Student: The target is a cyclic nucleotide-binding domain-containing protein from Planctomycetales.

Target sequence: MQYPSTADSGILINSLVIETHAARLLADLSEGERGLLVRIMTAQDFGPEEVIVQQGSVTRNVWMVLAGECAVIKEPPIGSPAKPVSLAVLKPLDVFGEMTLLDPEPHVATVQATTDVRTLRLRGRDFDDLLDAQPRLACRLTCNLLRIVSDRLRSVDEQLTGCLDDHQLRQQRQSWQQLRERLGKLYAGSPA

Starting minibinder: MPKSPQEKNFEVLLNVAEDLLKKDPDDEEGWEIIGAAAFILAVSGPALFSEELKEKFERLKNGQ

Predicted starting complex, target first:
Amino acid sequence: MQYPSTADSGILINSLVIETHAARLLADLSEGERGLLVRIMTAQDFGPEEVIVQQGSVTRNVWMVLAGECAVIKEPPIGSPAKPVSLAVLKPLDVFGEMTLLDPEPHVATVQATTDVRTLRLRGRDFDDLLDAQPRLACRLTCNLLRIVSDRLRSVDEQLTGCLDDHQLRQQRQSWQQLRERLGKLYAGSPA
Amino acid sequence: MPKSPQEKNFEVLLNVAEDLLKKDPDDEEGWEIIGAAAFILAVSGPALFSEELKEKFERLKNGQ
């Protein structure tokens, strides 16, 4: 049986529901739960070089890449002579914007399409509605987002370790660990 | 007023974890959700969350 006559979108969405069990955002969800989430998300397309997320902006959206590739770029502080740094390439089923549902801080990096890109977008208000309507499902999404964040932090540590000699390794790891500790102290509240 | 989206999410996490852990104190999903709440509290900072919710988090984390 063919899908309905609006079926190009419906067939694609249903295909993605079946295939998205490998998507980290939708991990450990039933096919029905994935279908619900895919249906409340909105397809959004971007052309090459189009900026999807600007570092420093405050928006509450999460995107999952369906096709194409994006670059994650860290912009230097204003006035710094440093050049922008490419941190990662996002590929189909990768997620970005993931912290904005959990943390009110501005985006820490820019995400830019490098090809034609198609995404599914979950808006913050759609997630807020899900918290009311399907609280256990919303909690599982939150846990999946945190696993993605945690794995990315671990991956950055491993890349730094693999790229530096022993002395530079120790200095860079100390600096990075000190930054994490300082950020942890800021979010844990006032010290006495 | 005090119900930011982050605080709402935190409250829902705690309520769902509480329900799961009442049924089974060793429920893996319940403890994963407590871990998520801990992470959010650490990243977002405790000032975003009411004292009532932070007290509930501490009780649940300690098996109470």

All structures and binding outcomes here come from computation rather than measurement.

What does the binder mutation Glu32Arg do?

Tutor: Glu32, in helix 2, lies against the target's Cys143 and forms a salt bridge with its Arg147. The mutation is computed to be neutral, so the starting design stays. Arg32 still touches Cys143 but puts a positive charge near Arg147, which suggests that the salt bridge is dispensable.

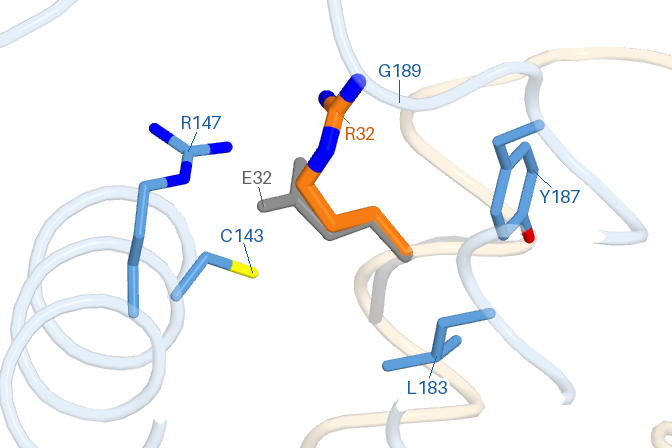
Glu32Arg, with the old side chain overlaid in gray, the new one in orange, and target residues including Cys143 and Arg147 in blue. Only one of the repeated predictions is pictured each time, with dashes for its possible hydrogen bonds; only those that persist from model to model count as bonds in the text.

Student: What about reversing a charge in helix 1, with Lys8Glu?

Tutor: Lys8 forms a salt bridge with the target's Asp132, touches its Leu131 and hydrogen-bonds to the backbone of its Asp128. This candidate greatly underperforms the starting design in silico and is dropped. No reliable binding pose emerges, plausibly because glutamate is repelled by those aspartates.

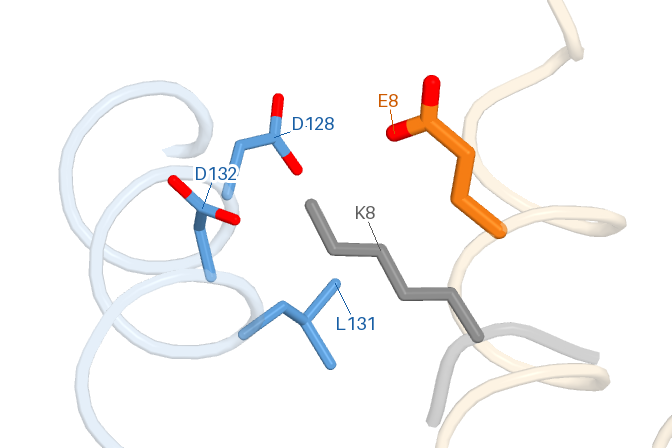
Lys8Glu with the target's Asp128, Leu131 and Asp132.

Student: And Pro5Ala?

Tutor: Pro5, early in helix 1, rests against the target's Arg60. The mutation is computed to be unfavorable, so proline stays. Alanine only grazes the target's Arg60 and Asp128, and may lack the ring's contact surface or rigidity.

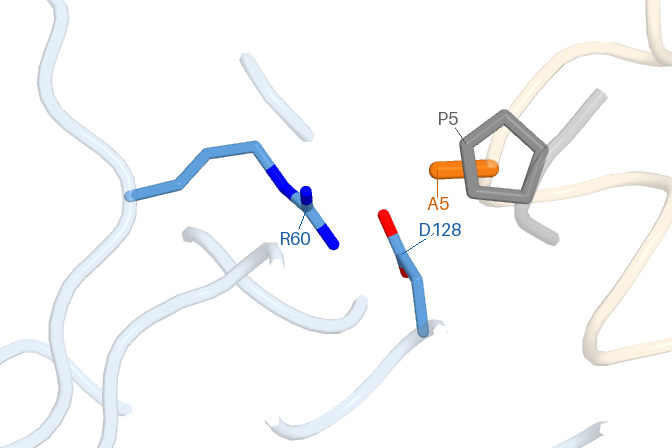
Pro5Ala beside the target's Arg60 and Asp128.

Student: How does Ile33Gln fare?

Tutor: Ile33, in helix 2, contacts the target's Cys139. Glutamine is computed to be strongly unfavorable and is not kept. The binder can no longer be placed with confidence, perhaps because a polar amide is a poor substitute in a nonpolar contact.

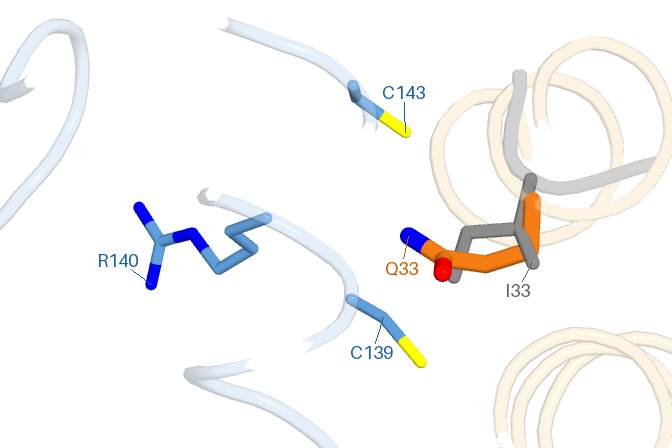
Ile33Gln overlaid on the earlier pose, with the target's Cys139, Arg140 and Cys143.

Student: What if position 8 simply loses its charge, as in Lys8Ala?

Tutor: That removes the lysine lying against the target's Asp128, Leu131 and Asp132. The candidate underperforms in silico, though less than Lys8Glu, and is set aside. Its pose is also uncertain. Since even an uncharged replacement hurts, lysine probably contributes through its own salt bridge and packing.

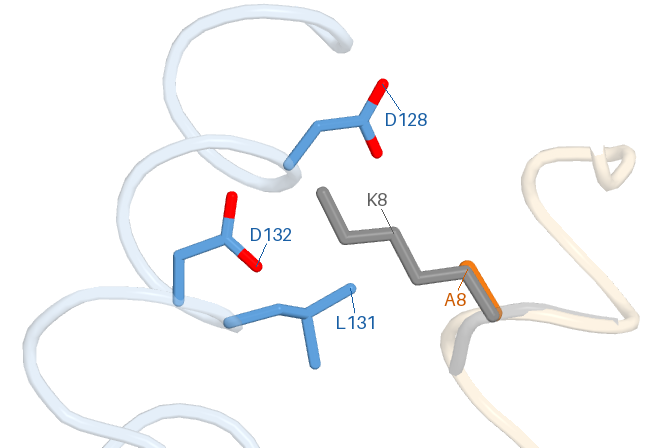
Lys8Ala overlaid on the earlier pose, with the target's Asp128, Leu131 and Asp132.

Student: What happens with Gly35Glu?

Tutor: Gly35, in helix 2, has no consistent contact with the target. This candidate outperforms the starting design by a wide margin in silico and becomes the best design so far. Glu35 reaches the target's Tyr187. Elsewhere, the binder's Pro5 and Trp31 gain contacts with the target's Pro104 and Pro191, respectively. The binder's Gln6 gains a hydrogen bond to the target's Asp103, while binder Ser44 loses one to the backbone of target Leu102. The added contacts may explain the gain, and replacing flexible glycine may also steady the helix.

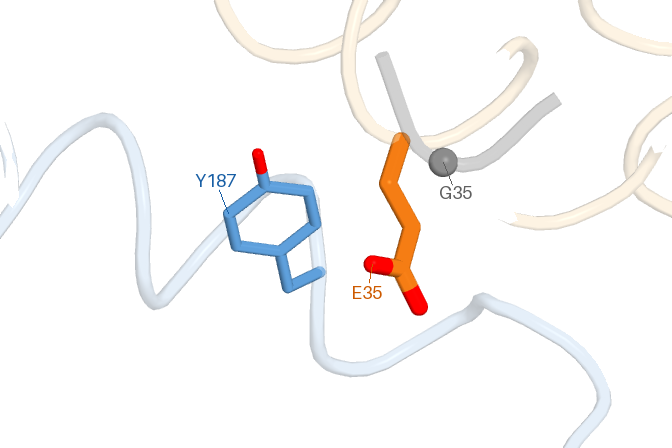
Gly35Glu with the target's Tyr187.

Student: With Glu35 carried forward, what does Leu20Asp do?

Tutor: Leu20, in helix 1, only brushes the target's Arg136. The computed result is about level with the best design so far, so leucine stays. Asp20 forms a salt bridge with Arg136, but the binder's Glu29 loses its own bridge to that arginine, and binder Ile33 loses contact with target Cys139. These changes may cancel out.

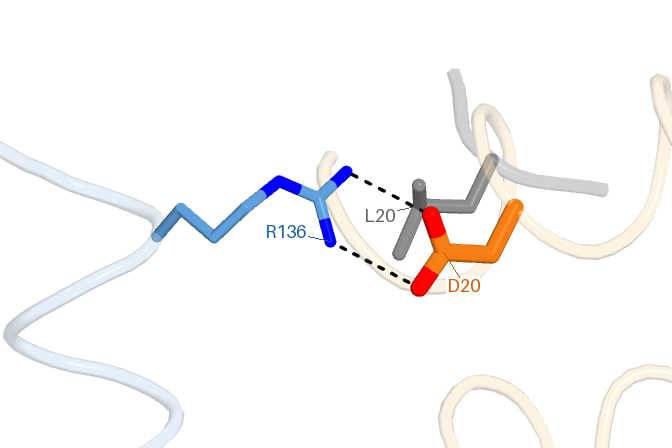
Leu20Asp with the target's Arg136.

Student: What about Leu13Gln?

Tutor: Leu13, in helix 1, sits against the target's Cys139 and Thr142. The mutation is computed to be unfavorable and is discarded. Glutamine keeps both contacts and adds a hydrogen bond to Thr142, but the binder's Pro5, Gln6 and Trp31 lose the contacts gained with Gly35Glu. The new bond probably does not repay the cost of taking a polar group out of water.

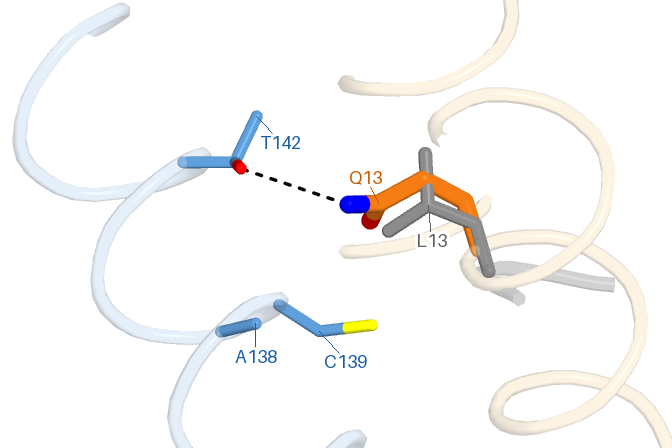
Leu13Gln with the target's Ala138, Cys139 and Thr142.

Student: Does Phe39Tyr change anything?

Tutor: Phe39, in helix 2, meets a hydrophobic patch formed by the target's Met99, Leu102, Leu146, Val149 and Leu183. Tyrosine is computed to be neutral and is not adopted. It retains only Leu146 and Leu183, so those may be the contacts that matter most.

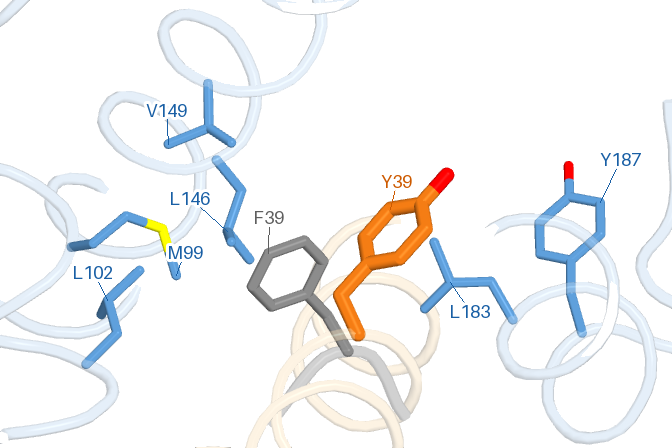
Phe39Tyr among target residues including Met99, Leu146 and Leu183.

Student: And Leu13Arg?

Tutor: This replaces the leucine against the target's Cys139 and Thr142. In silico, the candidate severely underperforms the best design so far, and leucine remains. There is no dependable pose to inspect. Together with Leu13Gln, it suggests a site that prefers a nonpolar side chain and copes especially poorly with a long, charged one.

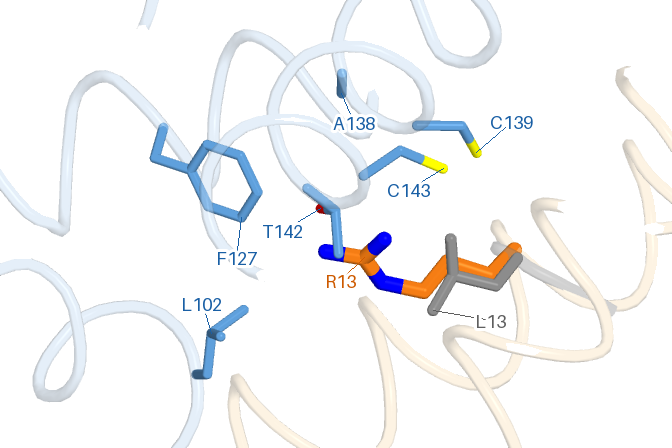
Leu13Arg overlaid on the earlier pose, with target residues including Cys139 and Thr142.

Student: How about a side chain without a ring at position 39, Phe39Met?

Tutor: The phenylalanine covers the patch around the target's Leu146 and Leu183. This candidate performs about the same in silico, so Phe39 stays. Methionine touches both leucines, as tyrosine does, which implies that hydrophobic bulk can serve here without an aromatic ring.

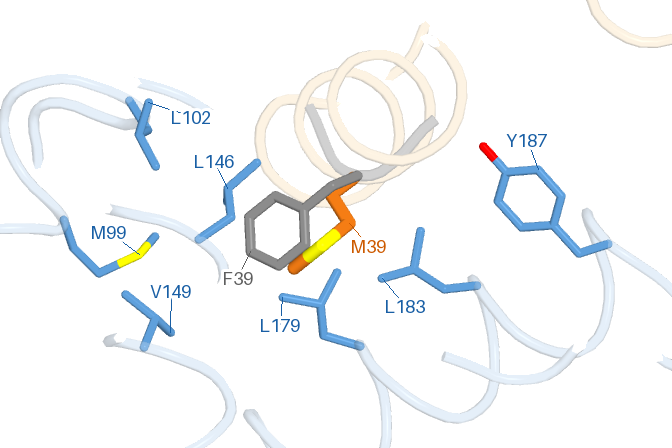
Phe39Met among target residues including Leu102, Leu146 and Leu183.

Student: What does Ala36Leu do?

Tutor: Ala36, in helix 2, makes only glancing contact with the target's Thr142, Cys143 and Leu146. Leucine is computed to be highly unfavorable and is rejected. The prediction settles on no trustworthy pose. One possibility is that alanine lies too close to the target helix to leave room for leucine.

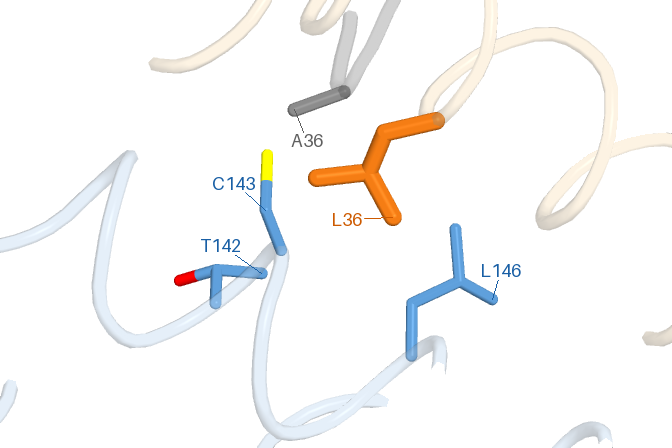
Ala36Leu with the target's Thr142, Cys143 and Leu146.

Student: What does Glu32Arg do now that Glu35 is present?

Tutor: Glu32 still touches the target's Cys143 and pairs with its Arg147. This time the mutation is computed to be favorable, making Gly35Glu + Glu32Arg the best design so far. Arg32 keeps the Cys143 contact and again sits near the like-charged Arg147, so its own contacts do not explain the gain. Elsewhere, the binder's Leu20 and Glu29 gain contacts with the target's Arg136 and Arg140, respectively, while the binder's Val16 and Phe39 lose theirs with the target's Arg136 and Val149. Glu35, about a helical turn from Arg32, might help balance its charge.

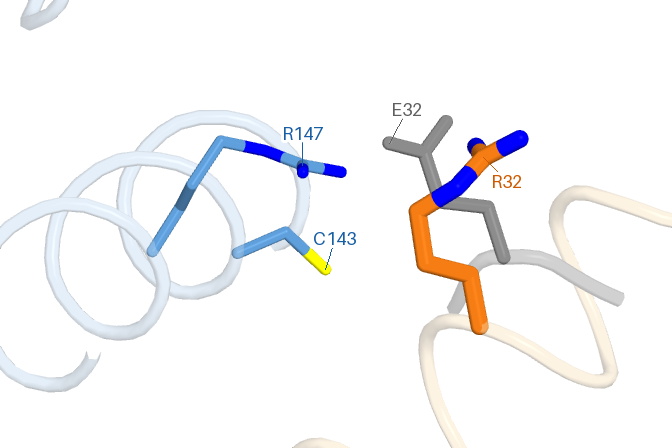
Glu32Arg with the target's Cys143 and Arg147.

Student: And Phe39Tyr on this new background?

Tutor: Here Phe39 contacts the target's Met99, Leu146 and Leu183. The candidate roughly matches the best design so far in silico, and phenylalanine is retained. Tyrosine again holds both leucines, and its hydroxyl seems to bring no net benefit.

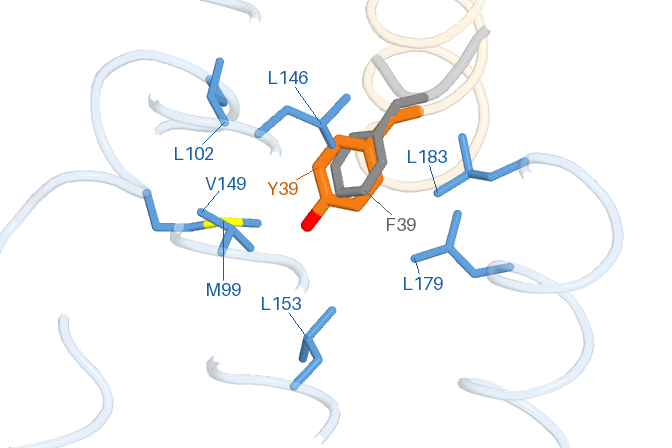
Phe39Tyr with target residues including Met99, Leu146 and Leu183.

Student: What about valine at position 36, Ala36Val?

Tutor: The alanine lightly touches the target's Thr142, Cys143 and Leu146. This candidate underperforms by a large margin in silico and is dropped. Valine makes fuller contact with Cys143 and Leu146, but the binder's Gln6 and Ser44 lose their hydrogen bonds to target Asp103, and binder Glu29 loses its packing against target Arg140. Even modest extra bulk may shift the binder enough to disturb distant contacts.

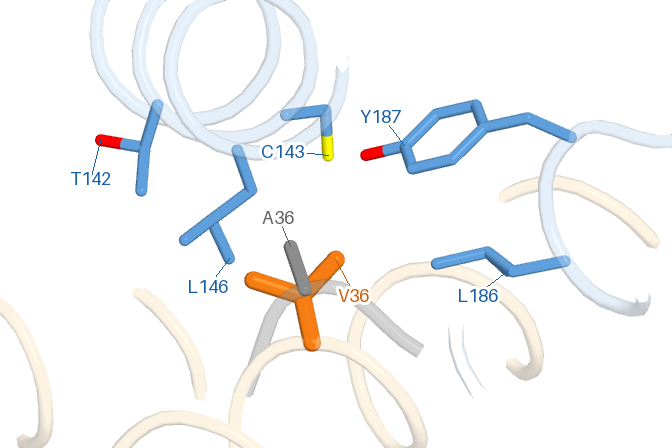
Ala36Val with target residues including Thr142, Cys143 and Leu146.

Student: How does Pro5Gln compare?

Tutor: Pro5 now lies against the target's Arg60 and Pro104. Glutamine is computed to be very unfavorable, so proline stays. Gln5 touches the target's Asp128 instead. The binder's Lys8 loses its contacts with target Asp128 and Leu131, and binder Gln6 loses its hydrogen bond to target Asp103. Taken with Pro5Ala, this suggests that proline helps seat the start of helix 1.

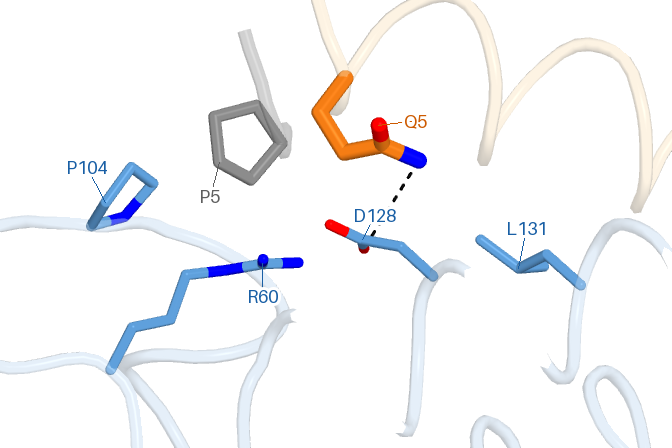
Pro5Gln with the target's Arg60, Pro104, Asp128 and Leu131.

Student: And Ala36Arg?

Tutor: This replaces the same alanine facing the target's Thr142, Cys143 and Leu146. The candidate heavily underperforms in silico and is not kept. Its placement is unreliable. The target's nearby Arg147 could repel it, but size is the likelier common cause, since leucine and valine also fare badly.

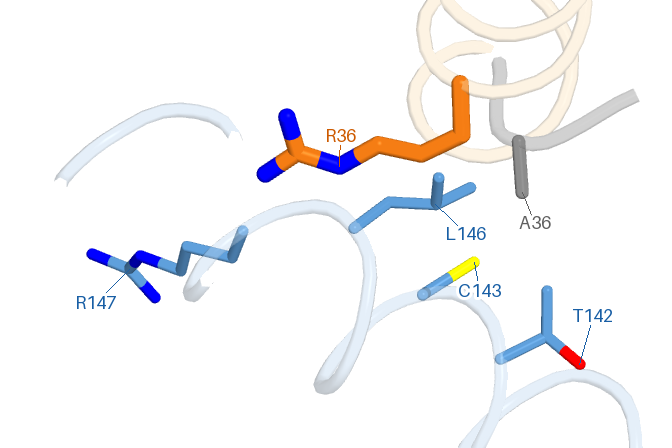
Ala36Arg with the target's Thr142, Cys143, Leu146 and Arg147.

Student: What happens with Asn9Leu?

Tutor: Asn9, in helix 1, touches the target's Phe127 and Leu131 and hydrogen-bonds to its Thr142. This candidate outperforms the best design so far in silico and replaces it. Leucine gives up the hydrogen bond and nestles among the target's Leu102, Phe127, Leu131 and Thr142. The binder's Ile40 also gains contact with Leu102, while binder Arg32 leaves target Cys143. This largely hydrophobic pocket probably suits leucine better than an amide.

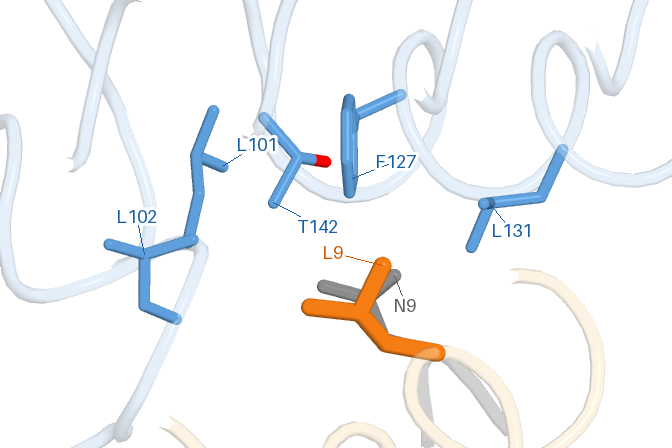
Asn9Leu with the target's Leu101, Leu102, Phe127, Leu131 and Thr142.

Student: Which design is best overall?

Tutor: The one carrying Asn9Leu + Glu32Arg + Gly35Glu. It far outperforms the starting design in silico, and its interface is predicted with confidence.

Final sequence: MPKSPQEKLFEVLLNVAEDLLKKDPDDEEGWRIIEAAAFILAVSGPALFSEELKEKFERLKNGQ

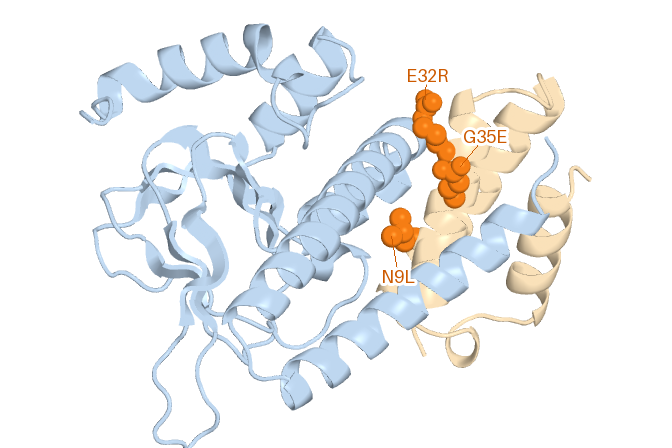
The whole final complex, with the target in pale blue, the binder in pale orange, and the side chains that differ from the start as orange spheres.

Student: So what does this target want from a binder?

Tutor: The predictions favor a hydrophobic face spread over two binder helices. In helix 1, Leu9, Val12, Leu13 and Val16 cover the target surface around Phe127, Leu131, Pro135, Cys139 and Thr142. In helix 2, Ile33 meets the target's Cys139, and position 39 meets its Leu146 and Leu183, where phenylalanine, tyrosine and methionine do about equally well.

Around that face, they favor proline at binder position 5, lysine at 8 to pair with the target's Asp132, and glutamate rather than glycine at 35, beside the target's Tyr187. Arginine at binder position 32 is favored only once Glu35 is present.

They argue against polar or charged replacements for the binder's Leu13, glutamine at 33, and removing or reversing the charge at 8. They also favor keeping the small alanine at 36, where leucine, valine and arginine all carry a large predicted cost.